# Reading a Protein Interface One Swap at a Time

Target, asymmetrical Bis(5'-nucleosyl)-tetraphosphatase from the TACK group: MLWKDVLKNMLKEYSAGAVLFGNFANNERKFLLLHYTSGHWDFPKGNVEAGETETETVKREIFEETGITDIRFVEGFVQPTFYKYKRGGSLVHKKVSFYLAQTATSSIKLSNEHQDFLWAECFSALTTLTYRSARDILVSADKFIKDRQKI

Starting binder, a 94-residue minibinder: MKEKEELFEELFKILGGEYKEEFIVEIKGEPKKVTLWANFYDGDPPTYNIVLLESETDEEYFYAIFNAKGELVEFEIDEDLVKVLKEIIKALKQ

Co-folded model of the target and the binder:
Amino acid sequence: MLWKDVLKNMLKEYSAGAVLFGNFANNERKFLLLHYTSGHWDFPKGNVEAGETETETVKREIFEETGITDIRFVEGFVQPTFYKYKRGGSLVHKKVSFYLAQTATSSIKLSNEHQDFLWAECFSALTTLTYRSARDILVSADKFIKDRQKI
Amino acid sequence: MKEKEELFEELFKILGGEYKEEFIVEIKGEPKKVTLWANFYDGDPPTYNIVLLESETDEEYFYAIFNAKGELVEFEIDEDLVKVLKEIIKALKQ
């Protein structure tokens, strides 16, 4: 913790997640959404633990939340987001990084943290995601995939 | 009403709660690439926040936090950066 951060009573938090997609049997691109017990729909994500890289966090969180192990990252897609908020009287500076990853596995073994899941095409996923920031990330991810496939 | 408060309230009104843009601004005589982040945080309670960060280092220049009703709750900005806040507001109004 930097001297300046101590004077401001500030904490730093880091999370990483992924837009996870698959082209399943009918070659239909679908994105994984999770219904968190808090009530919102979002991508799989979690806190970066000590000694982890962001992509190691993504692999761990996807496995813990879904049971999926066969993810492949799409190079060149990383979307950071930053937040400032208060927790227990402390200011928190939070960075969340979203990667793009592909799987061939559609079966899901949900953790206790989630009440449901959905494999959805882009339009349906946009109407299901709770937060605008997640919808914007999905639009960027879908465009990124399409641009690479164009060639 | 304090000038700084009024500036952050004006900025929040312009941005509409969620926004991102890069700017080139002058800080201590040096051009700096900065990113303005405006986000909703679904905490307990939920809040909106605005943060100006240096784009390469994520060094924080200023922030403001608004409650779910859009009322300013907290902010911090050094006096020498008020000019930067005014410049950003002006650029966004174009």

The sequence shown for the target may be one domain of the whole protein. Every structure and binding effect described here is a computed prediction; nothing was measured in a laboratory.

The site centres on a target strand running from Gln79 to Lys86, joined by Leu91, His93, Lys94 and Lys95, with Tyr131 and Arg132 at one edge. It mixes exposed aromatic rings with many positive charges. The starting binder meets it with aromatic residues on its second strand (Trp37, Phe40, Tyr41) and with acids that face the basic residues: Glu18 near Arg132, Asp58 near Lys95, Glu60 near Lys84 and Glu74 near Lys86.

Each mutant below is compared with the reference, meaning the best design so far. The starting binder is the first reference.

## 1. Glu60Leu

Q: Binder Glu60 sits in a loop and forms a salt bridge with the target's Lys84. I need a binder at least as good as the reference. Does the Glu60Leu mutant clear that bar?

A: No, it is predicted to fall far short, so the reference stays. The model finds no reliable placement for the mutant. A likely reason is charge: leucine has none, so it cannot pair with Lys84.

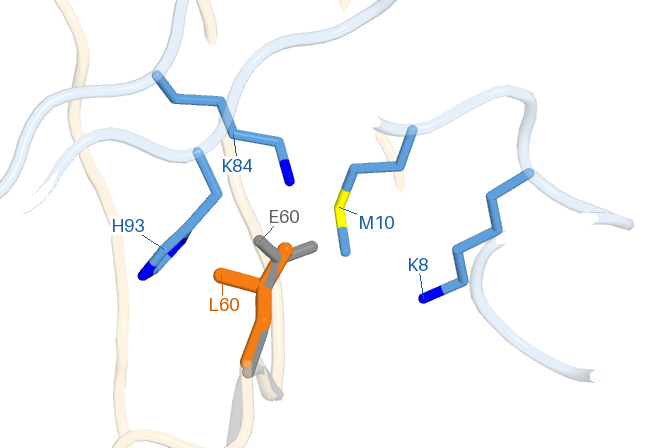
Close-up of Glu60Leu laid onto the earlier design's pose, old side chain gray, new one orange, and target residues Lys8, Met10, Lys84 and His93 blue. The close-ups each come from a single predicted structure, whose polar contacts are dashed; the text counts only contacts that most of the models share.

## 2. Glu74Asp

Q: Glu74, on the binder's fifth strand, packs against the target's Lys86 and forms a salt bridge with it. Is the Glu74Asp mutant a weaker or stronger partner for the target?

A: Apparently neither; the prediction is about level, and the reference is kept. Asp74 holds both contacts with Lys86, and the side chain of Glu18 gains a hydrogen bond to the backbone of Arg132. The swap shortens the side chain but keeps its negative charge, which probably explains the small effect.

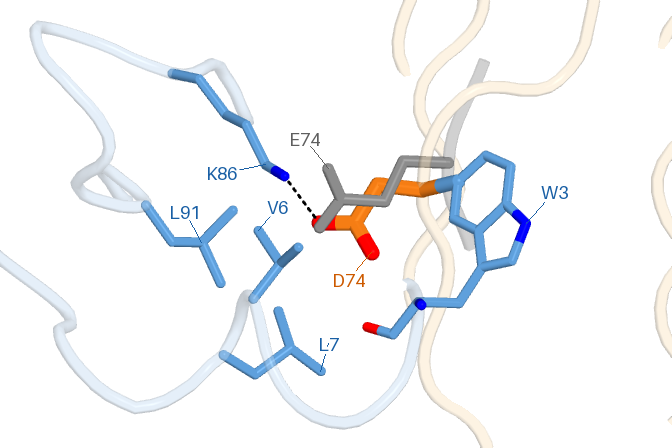
Close-up of Glu74Asp, with target residues Trp3, Val6, Leu7, Lys86 and Leu91.

## 3. Tyr63His

Q: Tyr63, on the fourth strand, packs on the target's Lys84 and Leu91. Does the Tyr63His mutant lose affinity for the target?

A: Yes, a large loss is predicted, and the swap is dropped. No dependable pose emerges, so the new contacts are unknown. Histidine is smaller and more polar than tyrosine, and probably covers Lys84 and Leu91 less well.

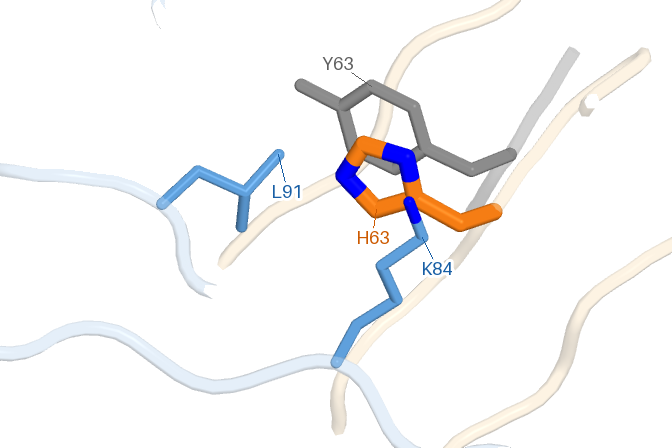
Close-up of Tyr63His, with target residues Lys84 and Leu91.

## 4. Asn39Ala

Q: Asn39, on the second strand, packs on the target's Tyr83, and its side chain hydrogen-bonds to the backbone of Phe82. Would the Asn39Ala mutant bind the target weaker than the reference, or stronger?

A: Much weaker, most likely, so the reference is unchanged. The mutant has no pose the model trusts. Alanine's side chain cannot form hydrogen bonds, so losing the link to Phe82 is a plausible cause.

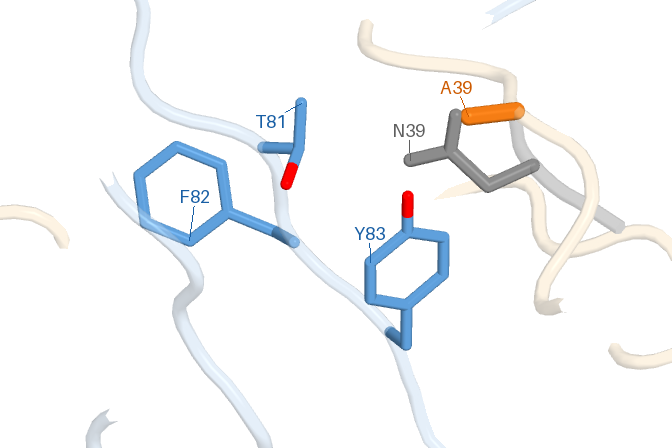
Close-up of Asn39Ala, with target residues Thr81, Phe82 and Tyr83.

## 5. Ala68Leu

Q: Ala68 lies in a binder loop and has no lasting contact with the target. Categorise Ala68Leu: affinity-enhancing, affinity-reducing, or affinity-neutral.

A: Affinity-enhancing, by prediction, and the mutant becomes the new reference. Leu68 does not touch the target steadily either, so the contacts leave the gain unexplained. Leucine is larger and more hydrophobic, and may help the binder's own packing.

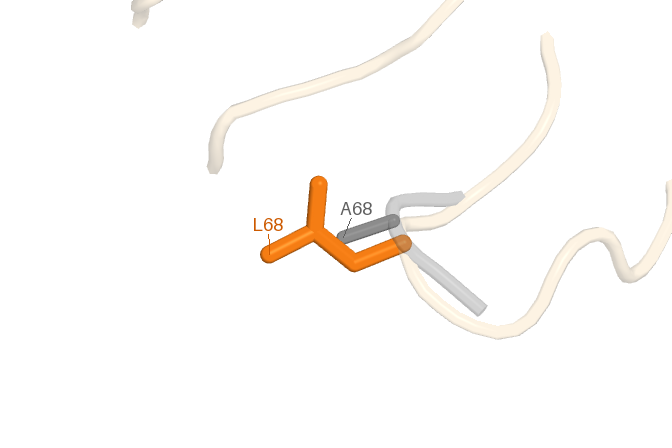
Close-up of Ala68Leu, with no target residue close enough to be drawn.

## 6. Thr47Glu

Q: Thr47, on the third strand, only grazes the target's Tyr85. I need a binder at least as good as the reference, which now carries Leu68. Does the Thr47Glu mutant clear that bar?

A: No, the prediction puts it far below, and Thr47 stays. Confidence in the pose is lost. Glutamate is bulkier and charged, which may suit this spot beside an aromatic ring poorly, but so slight an original contact does not account for so large a drop.

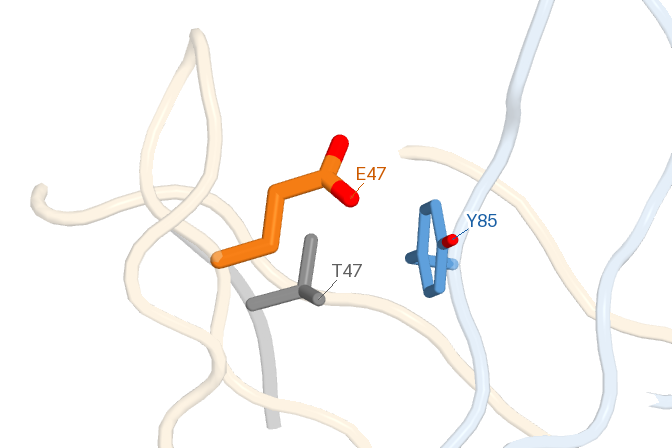
Close-up of Thr47Glu, with target residue Tyr85.

## 7. Val73Ile

Q: Val73, on the fifth strand, makes no stable contact with the target. Is the Val73Ile mutant a weaker or stronger partner for the target?

A: Weaker, it appears from the prediction, and the swap is not kept. Ile73 also stays clear of the target. Elsewhere, Glu18's side chain gains a hydrogen bond to the backbone of Arg132, while Asp42 loses its hydrogen bond to Tyr131. That loss may contribute, but the contacts do not show how residue 73 would cause it.

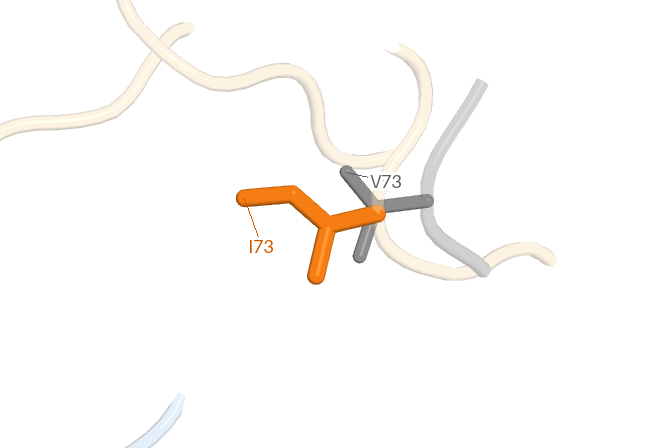
Close-up of Val73Ile, with no target residue close enough to be drawn.

## 8. Trp37Tyr

Q: Trp37, on the second strand, packs across the target's Pro80, Thr81 and Phe82. Does the Trp37Tyr mutant lose affinity for the target?

A: Yes, a loss is predicted, and Trp37 remains. Tyr37 still packs on Thr81 and Phe82 but no longer on Pro80. Phe40 and Asp42 also lose their contacts with Tyr131, while Glu18 gains a hydrogen bond to Arg132's backbone. Tyrosine is aromatic but smaller, so reduced coverage is a reasonable inference.

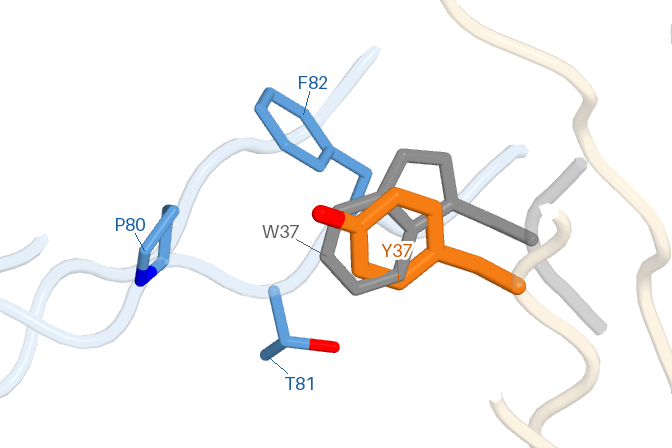
Close-up of Trp37Tyr, with target residues Pro80, Thr81 and Phe82.

## 9. Tyr41Met + Leu53His

Q: Tyr41, on the second strand, packs on the target's Tyr83, Tyr85 and Lys94 and hydrogen-bonds to Lys94. Leu53, on the third, packs on Phe82 and His93. Would the Tyr41Met + Leu53His mutant bind the target weaker than the reference, or stronger?

A: Much weaker, most likely, and neither swap is carried forward. The predicted complex is too uncertain to read. Methionine lacks tyrosine's ring and hydroxyl, and histidine is more polar than leucine; either change could hurt, and this pair cannot separate them.

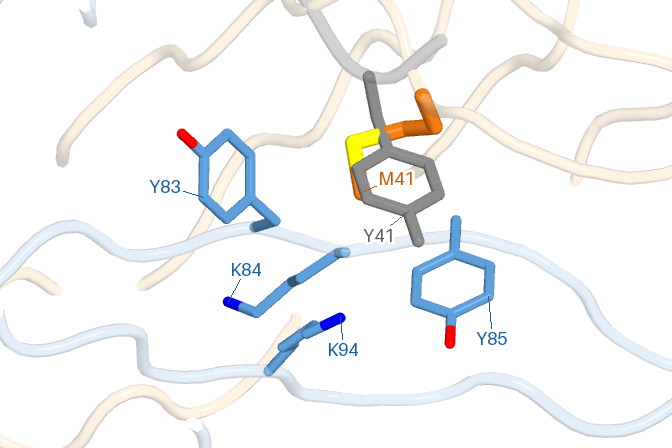
Close-up of Tyr41Met, with target residues Tyr83, Lys84, Tyr85 and Lys94.

## 10. Phe40Ala + Tyr63Glu

Q: Phe40, on the second strand, packs on the target's Tyr131, and Tyr63 packs on Lys84 and Leu91. Categorise Phe40Ala + Tyr63Glu: affinity-enhancing, affinity-reducing, or affinity-neutral.

A: Affinity-reducing, and strongly so by prediction; the reference holds. Again no pose can be relied on. Both swaps remove an aromatic ring, which probably matters, though their shares are unknown. Tyr63His also did badly, so a negative charge is not needed to explain trouble at position 63.

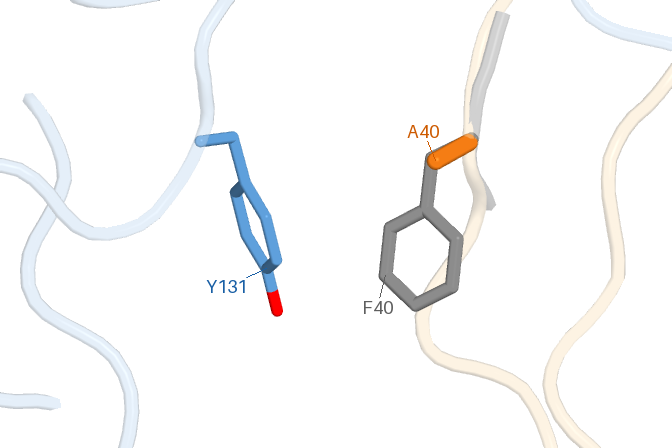
Close-up of Phe40Ala laid onto the earlier design's pose, with target residue Tyr131.

## 11. Asn49Asp + Asp58Asn

Q: Asn49, on the third strand, packs on the target's Tyr83 and Lys84, and its side chain hydrogen-bonds to Lys84's backbone. Asp58, in a loop, packs on Phe82 and forms a salt bridge with Lys95. I need a binder at least as good as the reference. Does the Asn49Asp + Asp58Asn mutant clear that bar?

A: No, it is predicted to fall far short, and both swaps are discarded. The model offers no firm pose. Asparagine is neutral, so the salt bridge with Lys95 cannot survive at position 58; how much Asn49Asp adds to the damage cannot be told.

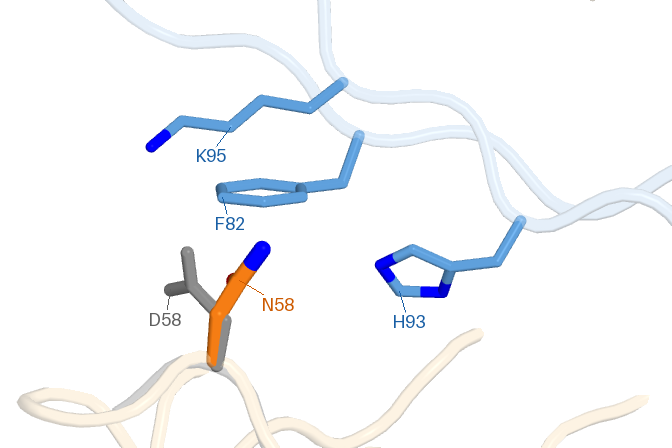
Close-up of Asp58Asn laid onto the earlier design's pose, with target residues Phe82, His93 and Lys95.

## 12. Lys28Asp

Q: Lys28 sits in a loop without steady contact with the target. Is the Lys28Asp mutant a weaker or stronger partner for the target?

A: Much weaker, it appears from the prediction, so Lys28 stays. No credible pose is found. The swap reverses a charge, which might disturb the binder itself, but the contacts give no explanation.

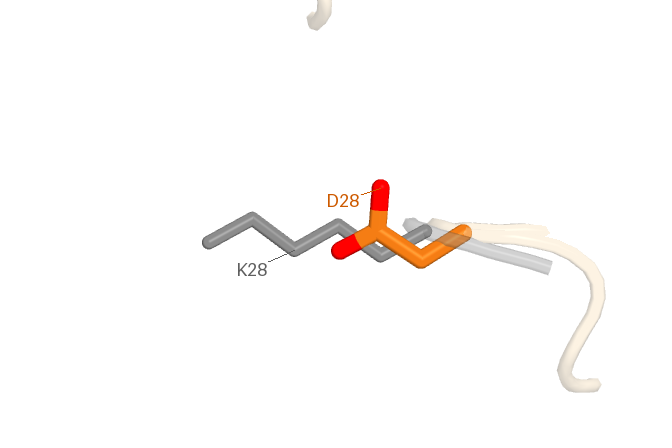
Close-up of Lys28Asp laid onto the earlier design's pose, with no target residue close enough to be drawn.

## 13. Ile65Val

Q: Ile65, on the fourth strand, packs on the target's Lys84 and Tyr85. Does the Ile65Val mutant lose affinity for the target?

A: Yes, a large loss is predicted, and the reference stands. The binder adopts a different pose, in which Val65 makes only marginal contact with Lys86. Valine is smaller, so weaker packing may be part of the cause.

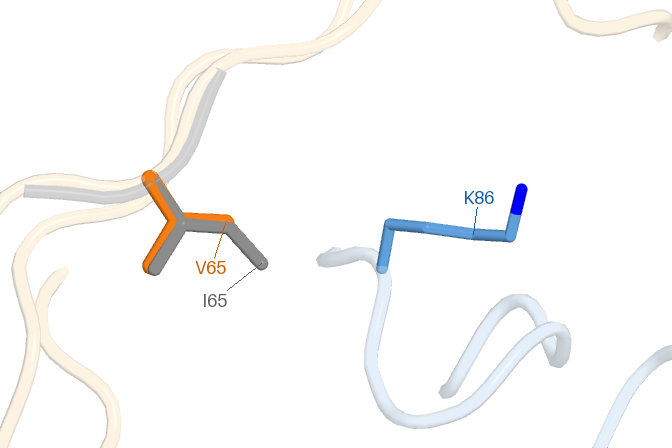
Close-up of Ile65Val, the old binder laid onto the new pose, with target residue Lys86.

## 14. Asp58Glu + Glu74Asp

Q: Asp58 packs on the target's Phe82 and pairs with Lys95; Glu74 packs on Lys86 and pairs with it. Would the Asp58Glu + Glu74Asp mutant bind the target weaker than the reference, or stronger?

A: Stronger, most likely, and both swaps enter the new reference. Glu58 keeps its earlier contacts and also packs on Lys95, while Asp74 keeps its salt bridge but not its packing. The longer acid at 58 may help. Glu74Asp alone was about neutral in an earlier reference, which hints at position 58 without proving it.

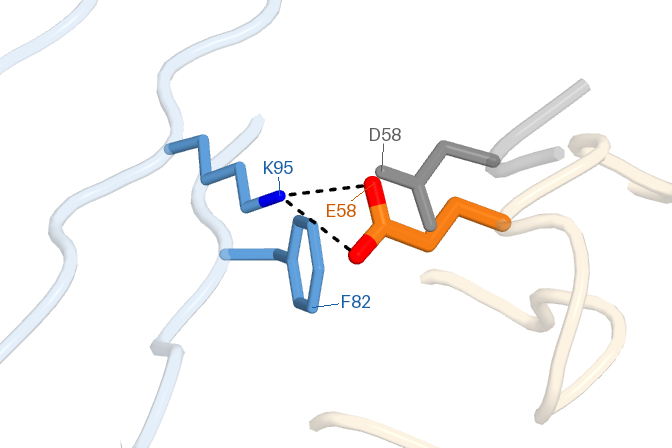
Close-up of Asp58Glu, with target residues Phe82 and Lys95.

## 15. Val34Ala

Q: Val34, on the second strand, has no persistent contact with the target. Categorise Val34Ala: affinity-enhancing, affinity-reducing, or affinity-neutral.

A: Affinity-enhancing, by prediction, and Ala34 joins the reference. The new side chain is smaller and also lacks steady target contact, so the interface does not explain the improvement.

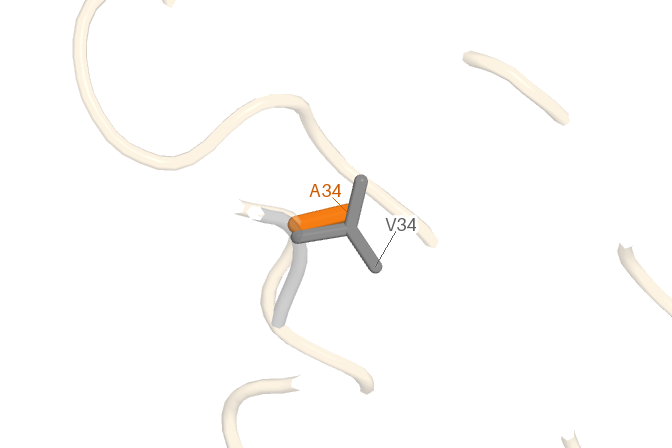
Close-up of Val34Ala, with no target residue close enough to be drawn.

## 16. Glu18Ala

Q: Glu18, in a loop, packs on the target's Arg132. Its backbone hydrogen-bonds to Arg132, and its side chain hydrogen-bonds to Arg132's backbone. I need a binder at least as good as the reference. Does the Glu18Ala mutant clear that bar?

A: No, the predicted shortfall is large, and Glu18 is retained. The mutant yields no trustworthy pose. Alanine loses both the negative charge and the side chain's hydrogen bond, a likely handicap beside a positive arginine.

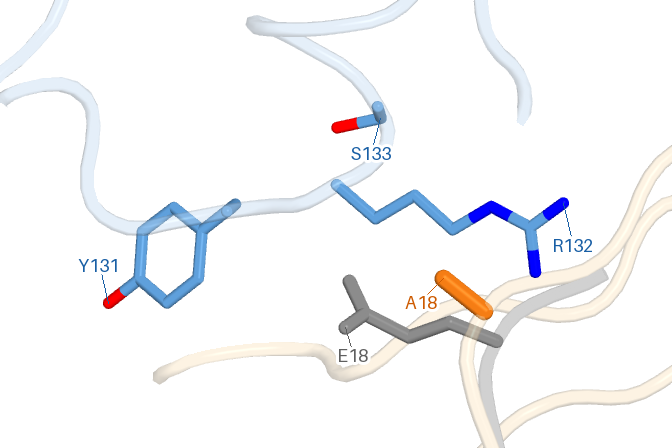
Close-up of Glu18Ala laid onto the earlier design's pose, with target residues Tyr131, Arg132 and Ser133.

## 17. Ile65Val, in the newer reference

Q: Ile65 now packs on the target's Lys84, Tyr85 and Lys86. With Glu58, Asp74 and Ala34 in place, is the Ile65Val mutant a weaker or stronger partner for the target?

A: Weaker, it appears from the prediction, and Ile65 stays. Val65 packs only on Lys84, although Val51 newly packs there too. As before, the smaller side chain probably covers less of the target.

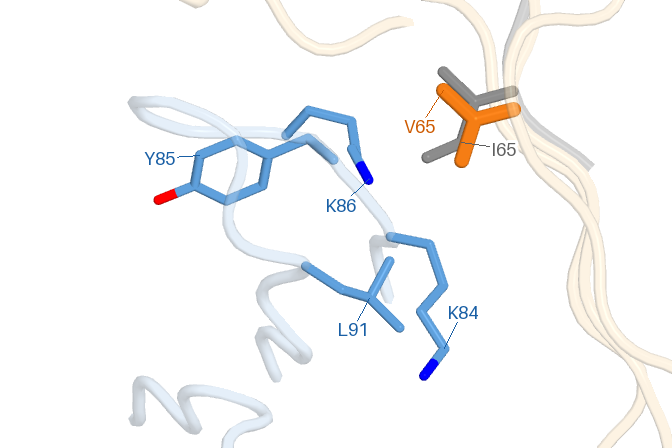
Close-up of Ile65Val, with target residues Lys84, Tyr85, Lys86 and Leu91.

## 18. Asp74Asn

Q: Asp74 forms a salt bridge with the target's Lys86. Does the Asp74Asn mutant lose affinity for the target?

A: Yes, a large loss is predicted, and Asp74 is kept. Asn74 merely brushes Lys86 and Leu91, while Asp42 gains hydrogen bonds to the target's Ser38 and His40. Asparagine is close to aspartate in size but neutral, so the lost charge is the likely problem.

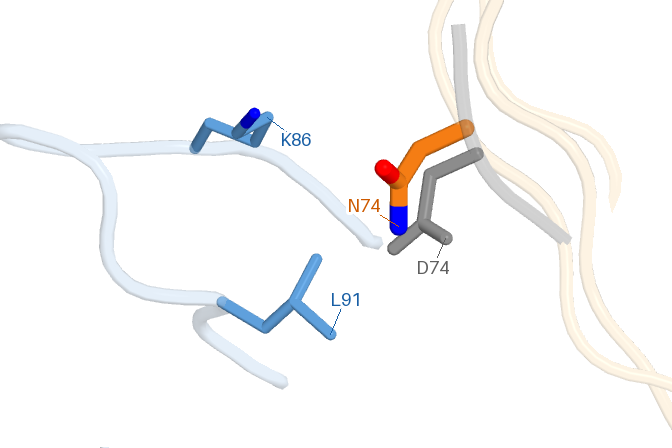
Close-up of Asp74Asn, with target residues Lys86 and Leu91.

## The final design

The best design carries Val34Ala, Asp58Glu, Ala68Leu and Glu74Asp. It is predicted to be a far better binder than the start, with a confidently modelled interface.

Final binder: MKEKEELFEELFKILGGEYKEEFIVEIKGEPKKATLWANFYDGDPPTYNIVLLESETEEEYFYAIFNLKGELVDFEIDEDLVKVLKEIIKALKQ

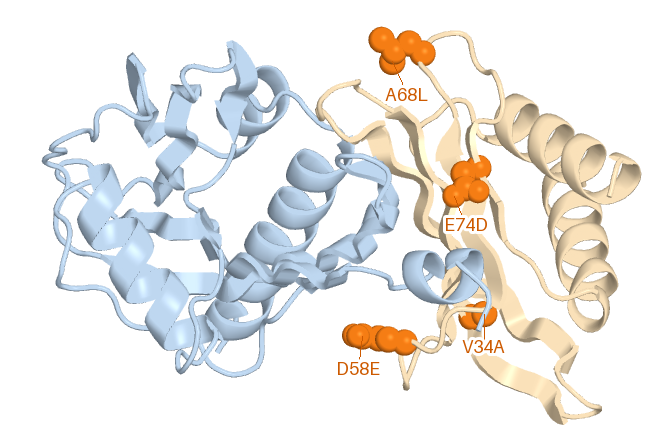
The whole final complex, target pale blue and binder pale orange, with side chains that differ from the start as orange spheres.

## What this target wants from a binder

The predictions favor acids facing the target's basic residues. Position 18 needs its glutamate near Arg132, and position 60 a negative charge for Lys84. Position 74 accepts glutamate or aspartate opposite Lys86, but not neutral asparagine. At 58, an acid facing Lys95 looks best, with glutamate perhaps better than aspartate, though both tests there came with a second swap.

They also favor broad side chains over the strand: tryptophan at 37, tyrosine at 63 and isoleucine at 65, where trimming to valine hurts in two different references. Tyr41, Leu53 and Phe40 probably belong to this group, but were tested only in pairs. Asn39 should keep its side-chain hydrogen bond to Phe82's backbone; Asn49 makes a similar one to Lys84's, though its own importance is not isolated.

What to avoid is neutralising the acids, shrinking the packing residues, or placing glutamate at 47. Residues away from the target deserve care too: Lys28Asp and Val73Ile are predicted to hurt, while Ala68Leu and Val34Ala are predicted to help, all for reasons the contacts do not reveal.